# Mutating a minibinder against an AbiV family protein

The target is an AbiV family abortive infection protein from Gammaproteobacteria.

Target sequence: MKHFPGWMLESAHSYLKAAELLDAQNLPHVSMVNAAIGMEIVLKSFISVPDQHQDTSGETYTIDVDALKAAHKHLQSTGKTPADQRRDGHDLLTLFHAVPADIRKALALDSQEDSFDRYRDVFTNSRYQYESSSWKFSDPVLMRLLRWTLANVVGYHKERGSQDAFIVSYIAKQQAGPGDA

Starting binder sequence: MKKKMTAEEFAEEFAEIHENFELETAGDPDFLYDEDGHFSRKFAQKLRAKGLVLARKFVDEQENS

All structures and binding outcomes described here are computed predictions, and none comes from an experiment.

1. Ala55Val is predicted to improve binding. The starting binder cannot be placed on the target with confidence, whereas the variant adopts a defined pose, with Val55 in its second helix resting against target Ser14 and Tyr15. Valine's two extra methyl groups probably fill space along this target helix that alanine leaves empty. The variant becomes the parent sequence, the running best on which further mutations are made and judged.

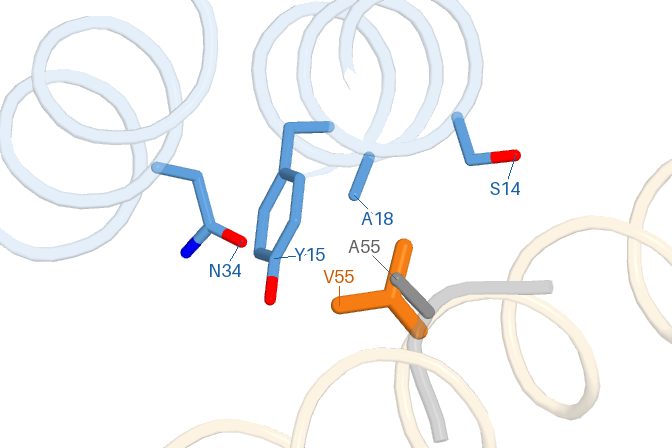
Ala55Val is shown with target Ser14, Tyr15, Ala18 and Asn34, with the old side chain in gray, the new one in orange and target residues in blue. In every panel, a dashed line is a polar contact in that particular model; the text counts only contacts that most of the models share.

2. Arg41Glu scores above the parent sequence and is carried forward. Arg41, in the binder's second helix, has no steady partner. Glutamate forms a salt bridge with target Lys44, hydrogen-bonds to target Tyr61, and lies against that ring and target Ile63. The pose shifts, and binder Tyr33 meets target Arg86, while binder Asp34 and Asp36 pair with target Arg87 and Lys69, respectively. A negative charge appears to suit the neighborhood of Lys44, even with target Glu40 close by.

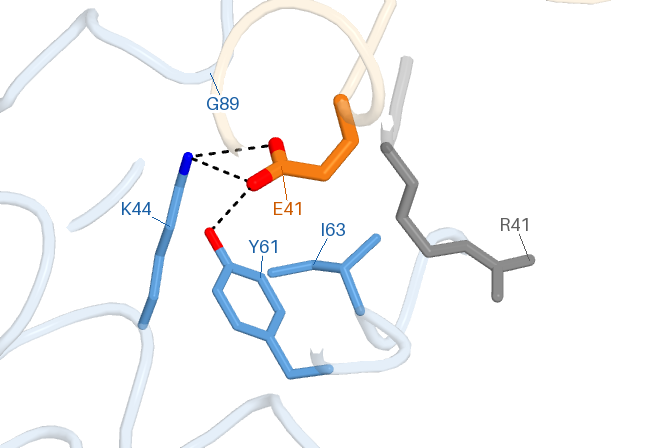
Arg41Glu is shown with target Lys44, Tyr61 and Ile63, with the old binder laid onto the new pose.

3. Glu63Trp is computed to be unfavorable. Near the end of the binder's second helix, Glu63 both lies against target Lys17 and forms a salt bridge with it. Tryptophan keeps the contact but cannot pair with the charge. That loss seems to outweigh a new contact between binder Phe58 and target Ala18, and the parent sequence keeps its glutamate.

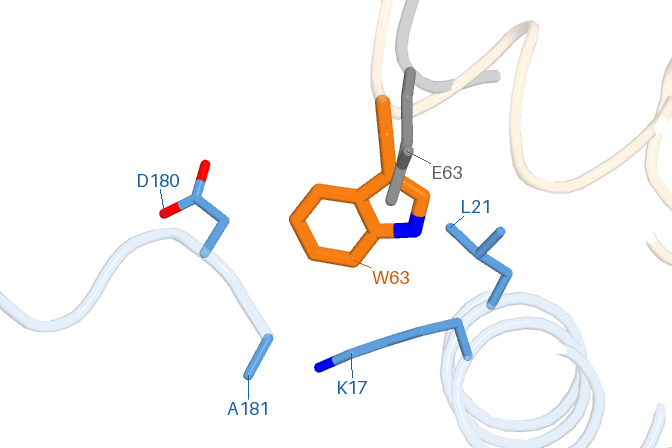
Glu63Trp is shown with target Lys17 and Leu21.

4. Glu8Phe + Val55Tyr scores far below the parent sequence and is discarded. Beforehand, Glu8 in the binder's first helix only grazes target Leu27, while binder Val55 sits against target Ser14 and Tyr15. The variant has no reliable pose. Tyrosine may be too large for the space that valine occupies, but this trial cannot separate the two mutations.

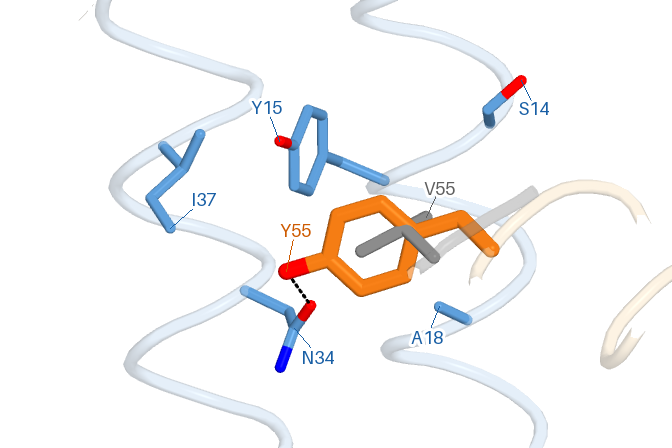
Val55Tyr is shown with target Ser14, Tyr15, Ala18, Asn34 and Ile37.

5. Glu41Arg + Val55Ile is predicted to weaken binding greatly, so the parent sequence stands. Arginine removes the charge that pairs with target Lys44, isoleucine enlarges the side chain facing target Ser14 and Tyr15, and the binder can no longer be placed confidently. The design from trial 1 also carries Arg41, has a defined pose, and differs from this variant only at position 55. That comparison suggests that even one carbon more than valine fits poorly, at least alongside Arg41.

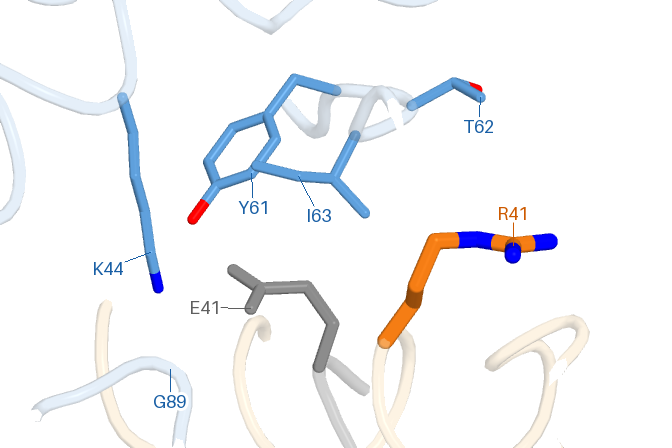
Glu41Arg is shown with target Lys44, Tyr61 and Ile63, with the variant laid onto the earlier design's pose.

6. Ala44Leu + Arg48Met is computed to be favorable, and both second-helix mutations enter the parent sequence. Ala44 hardly reaches the target, whereas leucine settles against target Glu40, His90 and Phe123. Methionine keeps Arg48's backbone hydrogen bond to target Tyr15 and its contacts with target Ile37 and Ile41, but loses target Tyr61. In the binder's loop, Asp36 gains salt bridges with target Arg86 and Arg87 as Tyr33 and Asp34 release them, and His38 meets target Asp88. Binder His18 loses touch with target Phe123. Better filling by leucine is a plausible explanation, although neither mutation is tested alone.

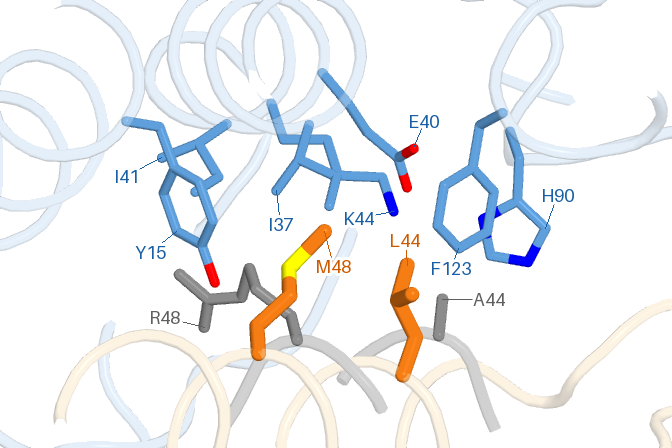
Ala44Leu + Arg48Met is shown with target Tyr15, Ile37, Glu40, Ile41, His90 and Phe123.

7. Phe14Val + Asp36Leu is predicted to impair binding severely. In the parent sequence, Phe14 on the first helix lies against target Tyr15, Asn34 and Ile37, and Asp36 in the loop pairs with target Arg86 and Arg87. The variant yields no dependable pose. It gives up an aromatic surface and a complementary charge at once, so either loss or both could be responsible. Neither mutation is kept.

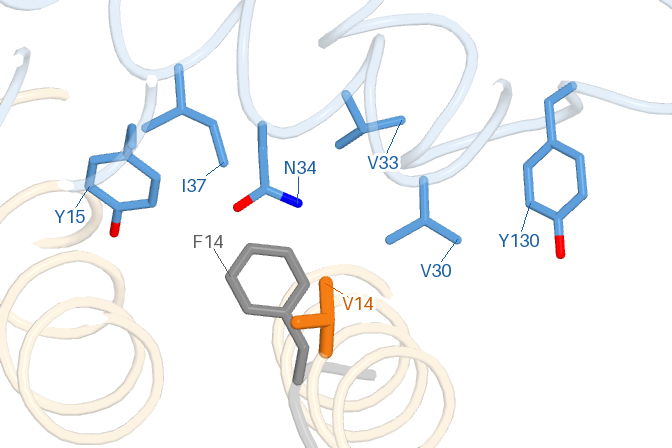
Phe14Val is shown with target Tyr15, Val30, Val33, Asn34, Ile37 and Tyr130.

8. With Glu22Tyr + Leu52Trp, the binder scores far below the parent sequence, which is retained. Tyrosine in the first helix replaces a salt bridge to target Arg127 with a hydrogen bond and packing. In the second helix, Leu52 touches target Ser11 and Tyr15, whereas tryptophan touches target Glu10, Ser11 and Ser14 and leaves Tyr15. Binder Phe58 also reaches target Ala18. The new contacts apparently do not compensate for the lost charge pair, the lost fit against Tyr15, or both.

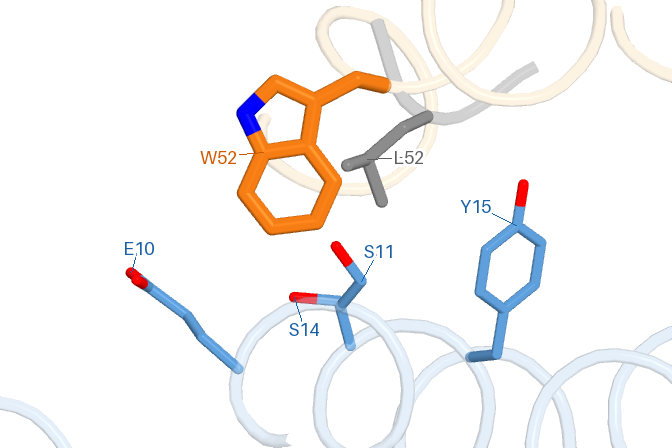
Leu52Trp is shown with target Glu10, Ser11, Ser14 and Tyr15.

9. Glu19His leaves predicted binding about the same and is not adopted. Neither side chain at this first-helix position makes steady contact with the target, which probably explains the tolerance. The salt bridge between binder Asp36 and target Arg86 disappears without evident cost.

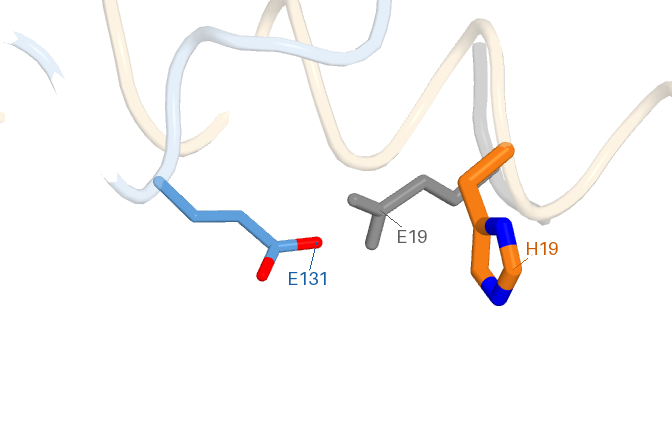
Glu19His is shown with target Glu131.

10. Leu44Ala + Gly51Lys scores about level with the parent sequence, which stays as it is. In the second helix, alanine gives up leucine's packing against target Glu40, His90 and Phe123, keeping only a faint contact with His90. Lysine skims target Tyr15, as glycine does, and also target Ile37. Binder Phe14 trades target Tyr15 for Val30 and Val33, binder Tyr33 regains target Arg86, and binder Asp36 loses its salt bridges to the target's arginines. The changes may offset one another, or Leu44 may matter less than its contacts suggest.

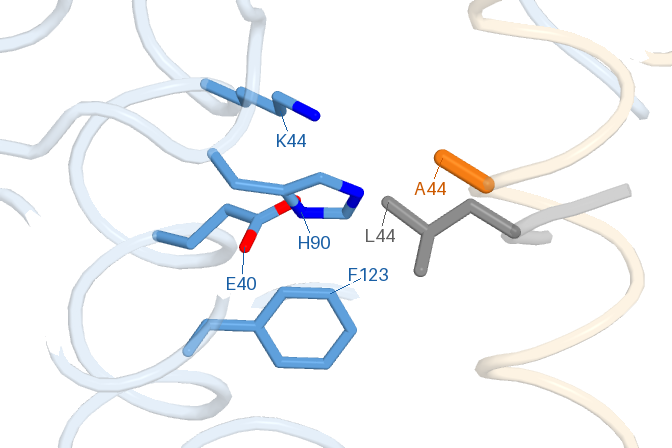
Leu44Ala is shown with target Glu40, Lys44, His90 and Phe123.

11. Ala11Tyr + His38Gln is computed to be strongly unfavorable and is set aside. Tyrosine in the first helix keeps alanine's contact with target Val30 and adds target His29. Glutamine in the loop preserves a hydrogen bond to the backbone of target Arg87, but lies against target Arg86 and Arg87 instead of Asp88. Binder Phe10 gains a contact with target Val30, and binder Leu52 a backbone hydrogen bond to target Tyr15. However, binder Phe39 loses its backbone hydrogen bond to target His90, and binder Leu44 leaves target Phe123. Disturbance of this patch may explain the result, and either mutation could cause it.

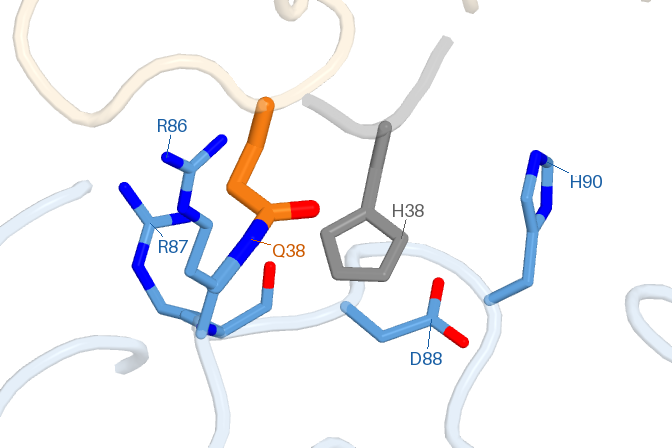
His38Gln is shown with target Arg86, Arg87, Asp88 and His90.

12. Glu19Gln makes no appreciable difference to predicted binding, and the parent sequence keeps Glu19. Glutamine reaches target Tyr128, whereas glutamate has no steady partner. Together with trial 9, this suggests a peripheral position where an added contact is worth little.

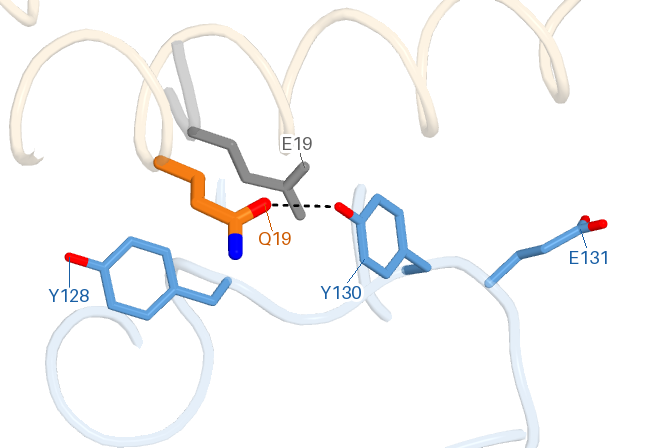
Glu19Gln is shown with target Tyr128, Tyr130 and Glu131.

13. Phe39Tyr + Met48Arg is predicted to strengthen binding and gives the new parent sequence. Tyrosine in the loop retains the backbone hydrogen bond to target His90 and the contact with target Phe123, but no longer touches target Arg127. The restored Arg48 keeps the backbone hydrogen bond to target Tyr15 and the contact with target Ile37. It gives up target Ile41 and forms a salt bridge with target Glu40, though it sits near the like charge of target Lys44. Binder His18 also returns to target Phe123. The salt bridge may help, but Arg48 lacks it before trial 6, so it seems to depend on its surroundings, and tyrosine's share is unknown.

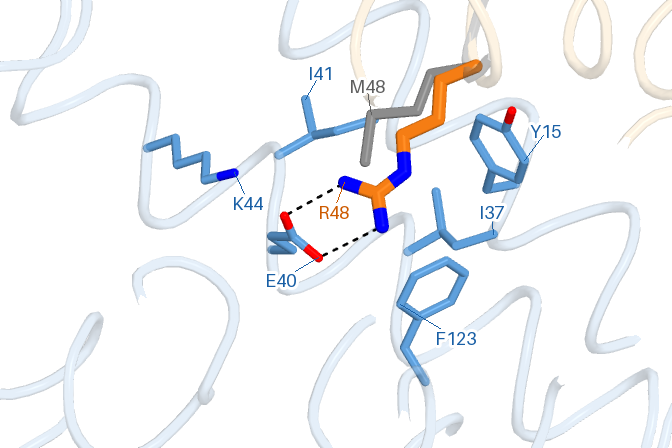
Met48Arg is shown with target Tyr15, Ile37, Glu40, Ile41 and Lys44.

14. Phe14Val, now on its own, scores below the parent sequence and is not kept. Valine loses the ring's contacts with target Tyr15, Asn34 and Ile37 and touches target Tyr130 instead, while binder His18 leaves target Phe123. New contacts from binder Glu19 to target Arg127 and from binder Tyr39 to target Asn125 do not make up the difference. Valine is probably too short to span the surface that phenylalanine covers. The milder outcome than in trial 7 hints that Asp36Leu contributes there, although the parent sequences differ.

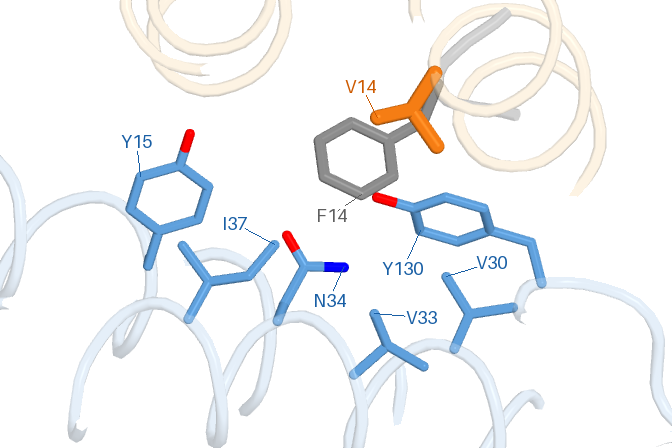
Phe14Val is shown among target Tyr15, Val30, Val33, Asn34, Ile37 and Tyr130.

15. Val55His + Phe58Ile is predicted to impair binding greatly, leaving the parent sequence unchanged. In the binder's second helix, Val55 rests against target Ser14 and Tyr15, and Phe58 against target Leu21 and Leu22. With both replaced, no trustworthy pose emerges. Histidine may be too bulky and polar for valine's site, and isoleucine may cover the leucines less well than a ring does, but the effects cannot be separated.

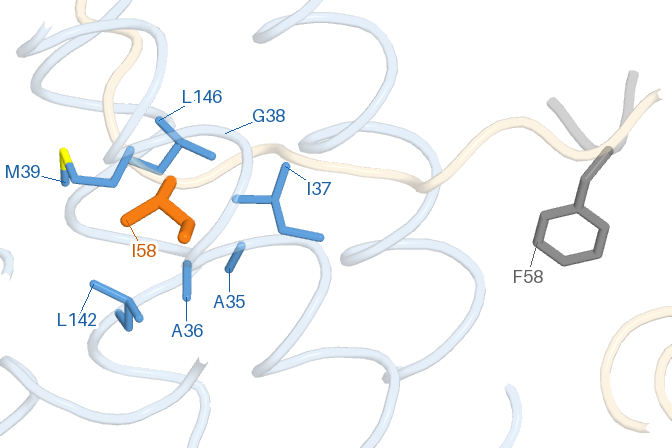
Phe58Ile is shown with target Ala35, Ile37, Met39, Leu142 and Leu146, with the variant laid onto the earlier design's pose.

The best design is the one from trial 13, which scores far above the start and has a confidently predicted interface. It carries Phe39Tyr + Arg41Glu + Ala44Leu + Ala55Val, with position 48 back at its original arginine.

Final binder sequence: MKKKMTAEEFAEEFAEIHENFELETAGDPDFLYDEDGHYSEKFLQKLRAKGLVLVRKFVDEQENS

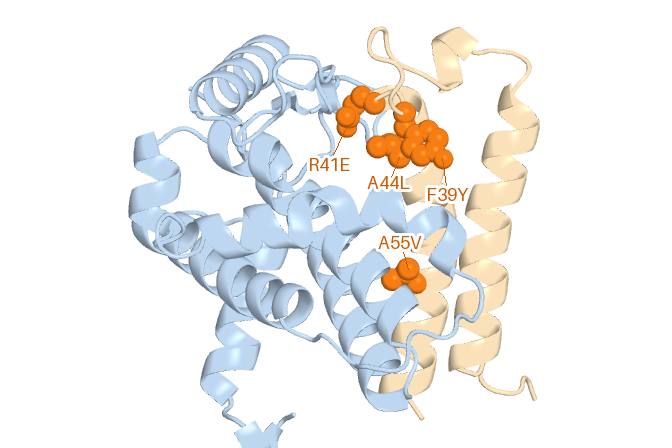
The final complex is shown with the target in pale blue, the binder in pale orange and the side chains that differ from the start as orange spheres.

Against this target, the predictions favor closely fitted nonpolar side chains around target Tyr15. The clearest cases are a compact valine at binder position 55 and a large aromatic ring at position 14. Binder Leu52 and Phe58 extend this packing along the same target helix, while binder Tyr39 and Leu44 meet target His90 and Phe123, although their individual contributions are not isolated.

Around that core, the predictions favor complementary charges, above all binder Glu41 facing target Lys44 and binder Glu63 facing target Lys17. Paired mutations give weaker support to binder Glu22 with target Arg127, binder Asp36 with target Arg86 and Arg87, and binder Arg48 with target Glu40. Binder position 19 tolerates both polar replacements tried.

The predictions disfavor shrinking binder Phe14, placing arginine at position 41, or trading the charge at position 63 for bulk. Every variant with a side chain larger than valine at position 55, or a new aromatic ring at position 8, 11, 22 or 52, also scores far below its parent sequence, though each carries two mutations. Matching size and charge appears to matter more than adding contacts.